Nanobody design against a Geobacteraceae DUF4911 domain-containing protein

An exposed phenylalanine marks this site on a DUF4911 domain-containing protein from Geobacteraceae. It sits on a helix beside a tyrosine and other nonpolar side chains, with charged residues around the rim. Nothing here has been measured: structures and binding outcomes alike are computed predictions.

Target sequence: MTAVDKVSYFRVDRRNLVYLKFILEAYEGLSTMSTADRKEGIVRISCPEWAAADVRDLLDSLSREIGLVEVDEPMEAMGA

Starting nanobody: QVQLVESGGGSVQAGGSLRLSCAASGYTLSNYAVAWFRQAPGKGDERVAVILIKRGLTNYADSVKGRFTISQDNAKNTVYLQMNSLKPEDTALYYCASINPYTTEGKYQNWGQGTQVTVSS

Numbering is sequential along each chain, not an antibody scheme. At the start, the binder's Ala33, Val50, Ile99 and Pro101 surround that phenylalanine, target Phe22, while CDR2 and CDR3 both reach target Tyr19. Binder Arg47, Arg55 and Lys65 form salt bridges with target Glu25, Glu65 and Glu28, respectively. Each trial changes the binder and is compared with the reference, the best design so far.

Trial 1. Calculations indicate that P101R with Y102M, both in CDR3, disfavors complex formation. In the reference, Pro101 lies against target Val18, Tyr19 and Phe22 and shares a backbone hydrogen bond with Tyr19, which binder Tyr102 also touches. The variant cannot be placed reliably, so its contacts are unknown. A long, charged arginine may suit this nonpolar patch poorly.

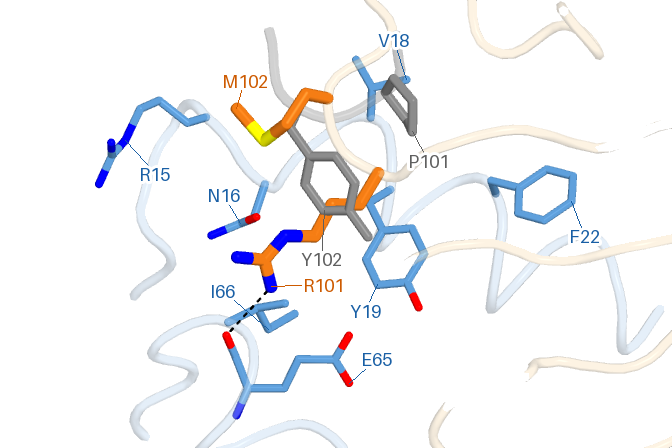
P101R and Y102M near target Val18, Tyr19 and Phe22, with old side chains in gray, new ones in orange and target residues in blue. The close-ups each come from a single predicted structure, whose polar contacts are dashed; a bond that most other predictions lack is treated as absent in the text.

Trial 2. When L57F and E105G are introduced, predicted binding weakens. Leu57 in CDR2 nestles against target Ile23, Ala26 and Tyr27, whereas Glu105 in CDR3 only grazes target Val18. The variant's position is uncertain. A rigid ring may fit less well than leucine, or glycine may loosen the loop.

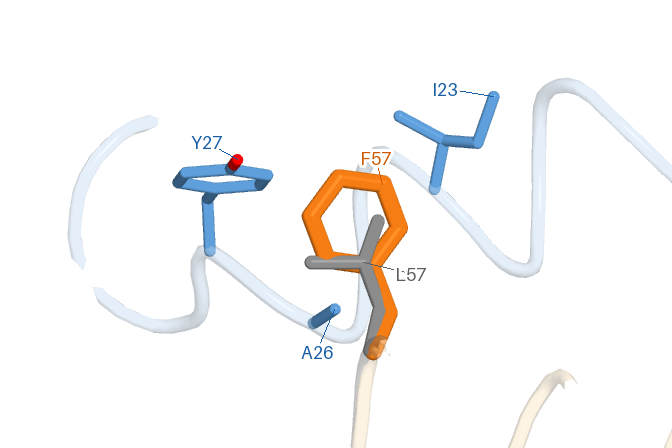
L57F, laid onto the earlier design's pose, beside target Ile23, Ala26 and Tyr27.

Trial 3. For the T58F and P101V variant, predicted affinity improves greatly, and it becomes the reference. Phe58 in CDR2, like the threonine before it, only brushes target Ala26. Val101 keeps all of proline's contacts, while binder Leu52 gains target Phe22 and binder Ile99 gains target Val18. Valine may let the loop settle more closely onto the helix, but neither change can be credited alone.

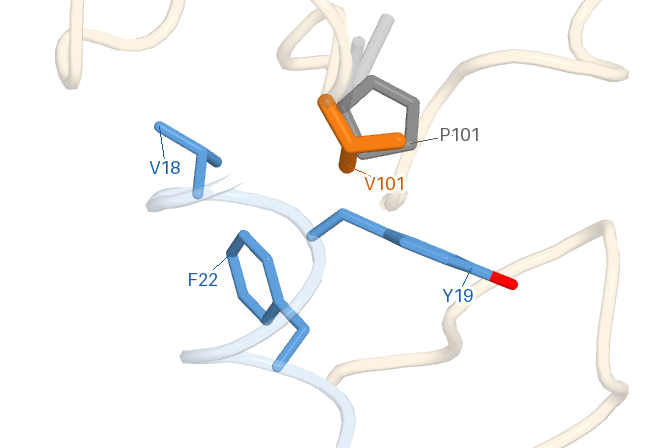
P101V against target Val18, Tyr19 and Phe22.

Trial 4. Calculations indicate that K54W with R55T, both in CDR2, strongly disfavors complex formation. Lys54 is marginal to the interface, but Arg55 lies across target Tyr19 and Ile23 and pairs with target Glu65. Threonine has neither that reach nor that charge, a plausible cause, though tryptophan may contribute and the variant has no dependable modelled position.

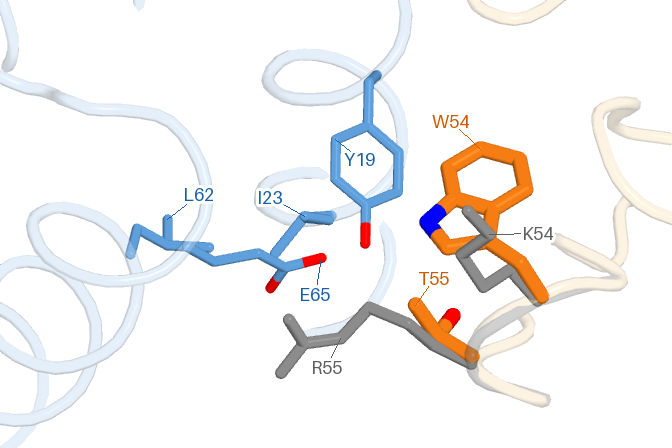
R55T and K54W, laid onto the earlier design's pose, near target Tyr19, Ile23 and Glu65.

Trial 5. With V50T and L52I introduced into CDR2, predicted binding weakens. Thr50 still touches target Phe22, and Ile52 still meets target Tyr19, Phe22 and Ile23. Nearby, binder Leu57 loses Ile23, and binder Asn59 loses its hydrogen bonds to the target's Glu25 backbone and Glu28. A hydroxyl in a nonpolar patch, or isoleucine's different branching, may shift the loop.

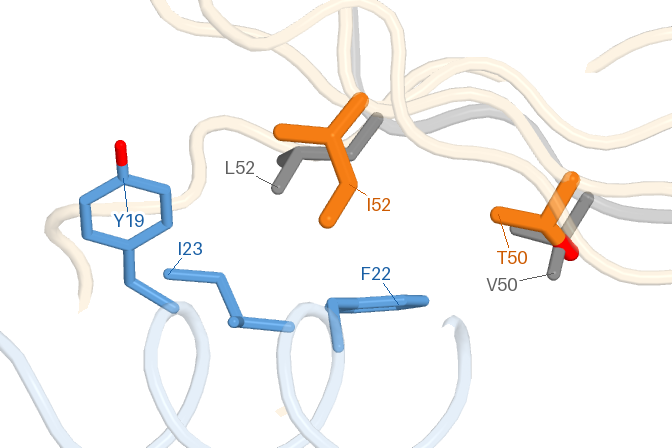
L52I and V50T beside target Tyr19, Phe22 and Ile23.

Trial 6. For the N59L and N100Y variant, predicted affinity declines. Leu59 in CDR2 rests on target Glu25 and Ala26 but cannot make asparagine's hydrogen bonds. Tyr100 in CDR3 has no lasting contact, where asparagine grazed target Val18. Binder Thr103 gains contacts with target Arg15 and Val18, but binder Ile99 and Val101 lose Val18 and binder Leu52 loses target Phe22, perhaps a net cost.

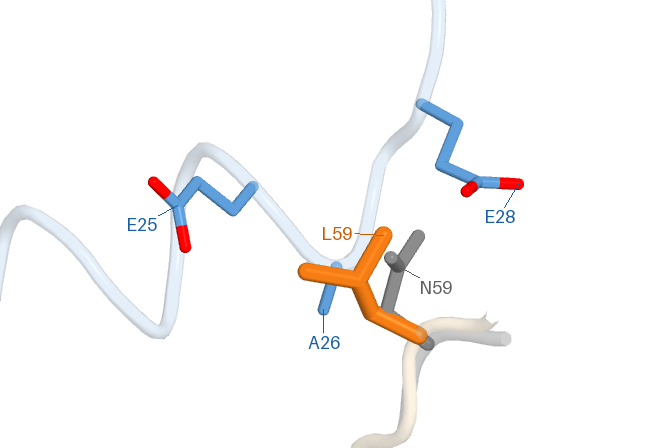
N59L near target Glu25, Ala26 and Glu28.

Trial 7. Calculations indicate that Y102M with T103S strongly disfavors complex formation. Met102 touches target Arg15 instead of Tyr19, while Ser103 stays as peripheral as the threonine was. Binder Val101 loses target Val18 and Phe22, and binder Asn59 loses its bond to target Glu28. The ring at 102 may help hold CDR3 against the helix.

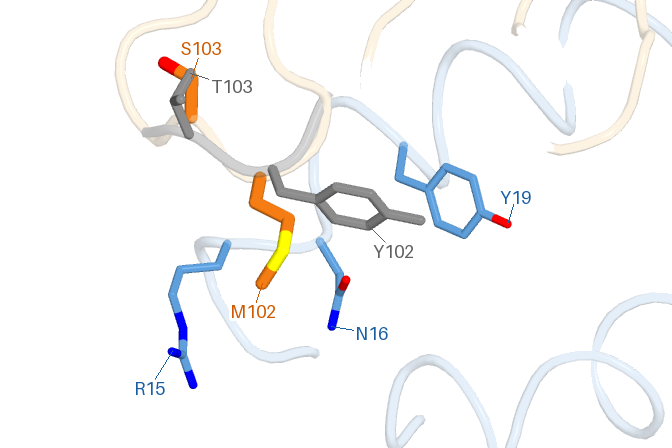
Y102M and T103S near target Arg15, Asn16 and Tyr19.

Trial 8. When N59S and Y102F are introduced, predicted binding is essentially unchanged, and the reference stays. Phe102 keeps the contact with target Tyr19, suggesting that the ring matters more than the hydroxyl. Ser59 gives up asparagine's hydrogen bonds and only skims target Glu25 and Ala26, so those bonds may be dispensable. Binder Thr103 gains a backbone bond with target Arg15, while binder Ile99 loses target Val18.

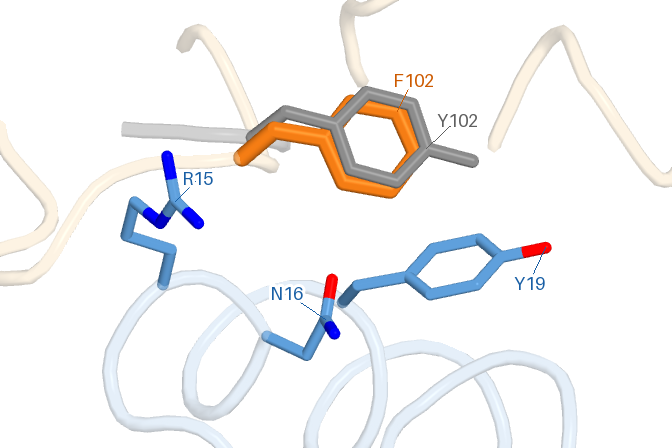
Y102F beside target Arg15, Asn16 and Tyr19.

Trial 9. For the G56S and G106E variant, predicted affinity improves, and both changes carry forward into the reference. Position 56 in CDR2 has no stable contact either way. In CDR3, Gly106 only grazed target Val18, whereas Glu106 forms a salt bridge with target Lys21 and leans on Phe22, despite the like charge of target Glu25 nearby. Binder Thr103 now packs against Val18 and makes backbone bonds with it and target Arg15, while binder Ile99 and Val101 lose Val18 and binder Thr104 loses Arg15. The new charge pair is a likely contributor, though it is not tested alone.

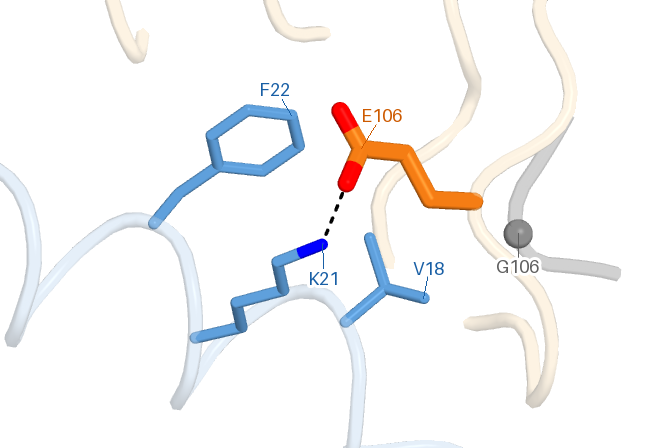
G106E beside target Val18, Lys21 and Phe22.

Trial 10. Calculations indicate that V101I with T103D is neutral toward complex formation, so neither is kept. Ile101 retains the packing and backbone bond with target Tyr19 but loses Phe22. Asp103 loses threonine's backbone bonds and only brushes target Arg14, Arg15 and Val18. Binder Glu106 gains packing on target Lys21. Attraction between aspartate and the arginines might offset the losses, but no salt bridge appears.

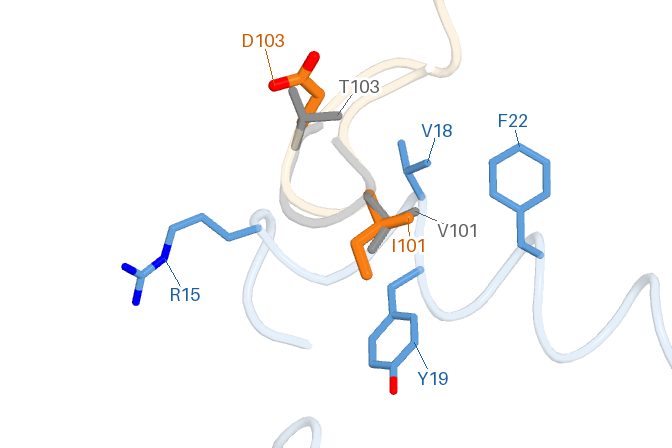
V101I and T103D near target Arg15, Val18, Tyr19 and Phe22.

Trial 11. With N59Y and Y102T introduced, predicted binding weakens. Tyr59 touches target Glu25 without bonding to its backbone. Thr102 leaves target Tyr19, and binder Thr103 loses its backbone bonds. There are gains, including a salt bridge from binder Glu106 to target Arg38, but they apparently do not compensate. The result again fits a role for the ring at 102.

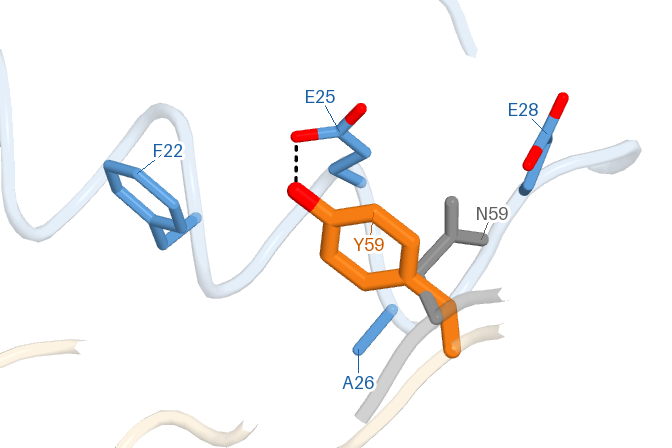
N59Y near target Phe22, Glu25, Ala26 and Glu28.

Trial 12. For the L52F and L57Y variant, predicted affinity declines sharply. Phe52 keeps target Tyr19 and Ile23 but loses Phe22, while Tyr57 retains leucine's partners. Binder Arg55 comes off Tyr19, and binder Asn59 no longer packs against target Glu25. The larger rings may prop CDR2 away from the helix, consistent with trial 2.

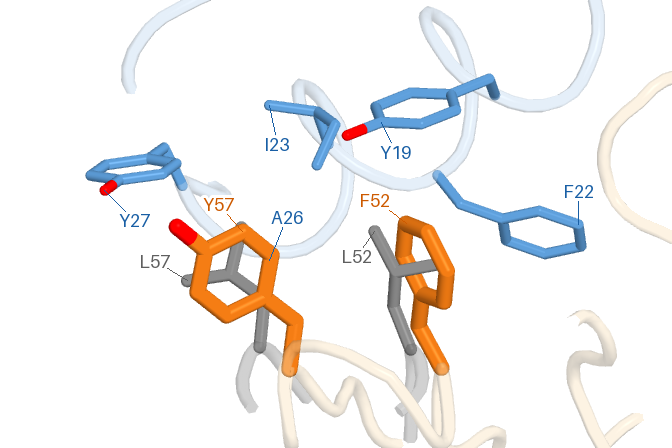
L57Y and L52F against target Tyr19, Phe22, Ile23, Ala26 and Tyr27.

Trial 13. Calculations indicate that R55F with F58T disfavors complex formation. Phe55 keeps target Tyr19 but loses Ile23 and the salt bridge to Glu65. The restored Thr58 remains at the fringe, and binder Leu57 loses target Tyr27. As in trial 4, arginine's combination of length and charge seems useful, although the reversal at 58 may share the cost.

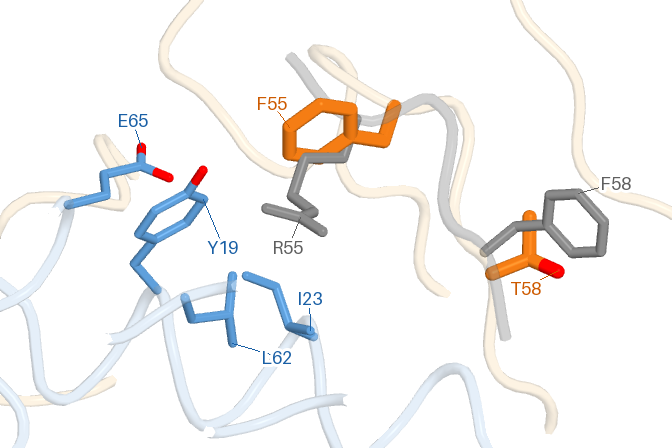
R55F and F58T, with target Tyr19, Ile23, Leu62 and Glu65.

Trial 14. When K54W and T103M are introduced, predicted binding is greatly weakened. Lys54 only skirts target Tyr19 and Glu65, and Trp54 finds no consistent partner. Met103 keeps the backbone bonds but stops packing against target Val18. Binder Arg55 loses its packing on target Tyr19 and Ile23, so a bulky neighbor may be displacing it. Both trials containing K54W fare very poorly, though neither isolates it.

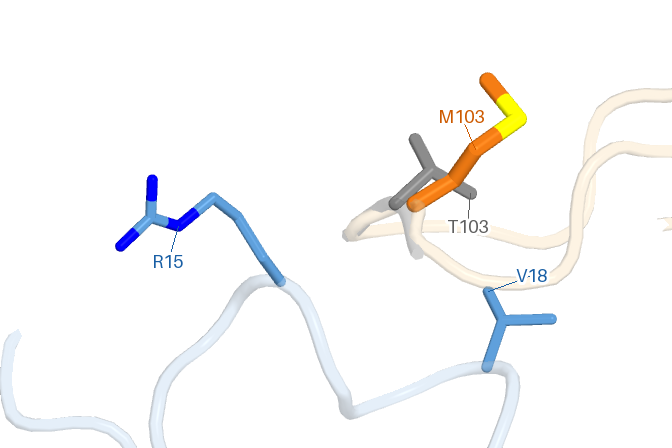
T103M beside target Arg15 and Val18.

Trial 15. For the Y102D and T104R variant, predicted affinity declines. Asp102 leaves target Tyr19 and merely grazes Arg15 and Asn16. Arg104 still touches target Arg14, but brings a like charge close to it and loses threonine's backbone bond to target Arg38. Binder Val101 loses target Phe22 and its bond with Tyr19. Both repulsion and the missing ring could unseat CDR3.

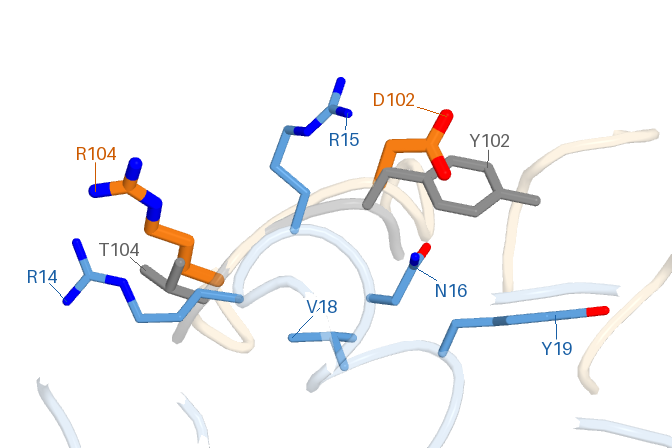
T104R and Y102D near target Arg14, Arg15, Asn16 and Tyr19.

Trial 16. Calculations indicate that V101Y with T104W strongly disfavors complex formation. Val101 sits against target Tyr19 and Phe22, and Thr104 contacts target Arg14 and Arg38. The variant has no trustworthy placement, so crowding by the large rings is only a guess. It fits position 101 accommodating proline, valine and isoleucine, while variants with arginine or tyrosine fare poorly.

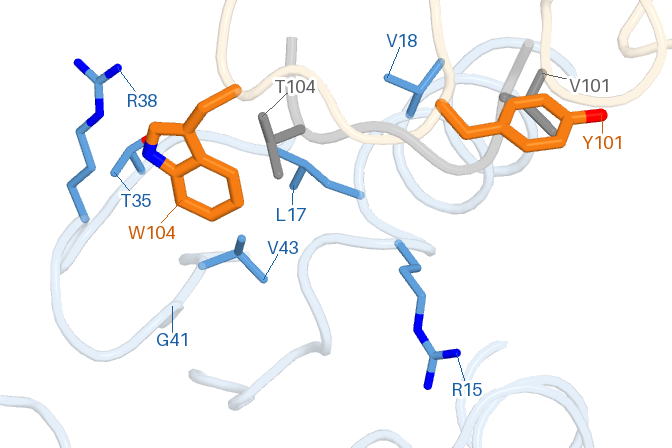
T104W and V101Y, with target Arg15, Leu17, Val18 and Arg38.

The best design overall comes from trial 9 and carries G56S, T58F, P101V and G106E. It is predicted to bind far better than the start, with moderate confidence in the modelled interface.

Final nanobody: QVQLVESGGGSVQAGGSLRLSCAASGYTLSNYAVAWFRQAPGKGDERVAVILIKRSLFNYADSVKGRFTISQDNAKNTVYLQMNSLKPEDTALYYCASINVYTTEEKYQNWGQGTQVTVSS

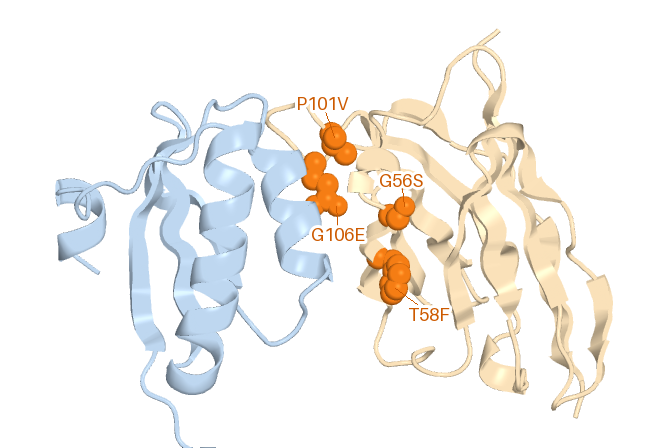
The final complex, with the target in pale blue, the binder in pale orange and side chains that differ from the start as orange spheres.

The predictions favor compact nonpolar side chains over the target's Tyr19, Phe22 and Ile23: valine at binder positions 50 and 101 and leucine at 52 and 57, supported by the untested Ala33 and Ile99. They favor an aromatic ring at binder position 102 against target Tyr19, and CDR3 close enough for backbone hydrogen bonds. At the rim, they favor complementary charges, with binder Arg55 facing target Glu65 and binder Glu106 facing target Lys21. Binder position 59 appears to suit a small polar residue, and Phe58 and Ser56 are retained without an evident contact role.

The predictions argue against large rings at binder positions 52, 54, 57, 101 and 104, arginine at 101 or 104, and replacing Arg55 or the ring at 102. Every change is tested in a pair, so these preferences for single positions remain inferences.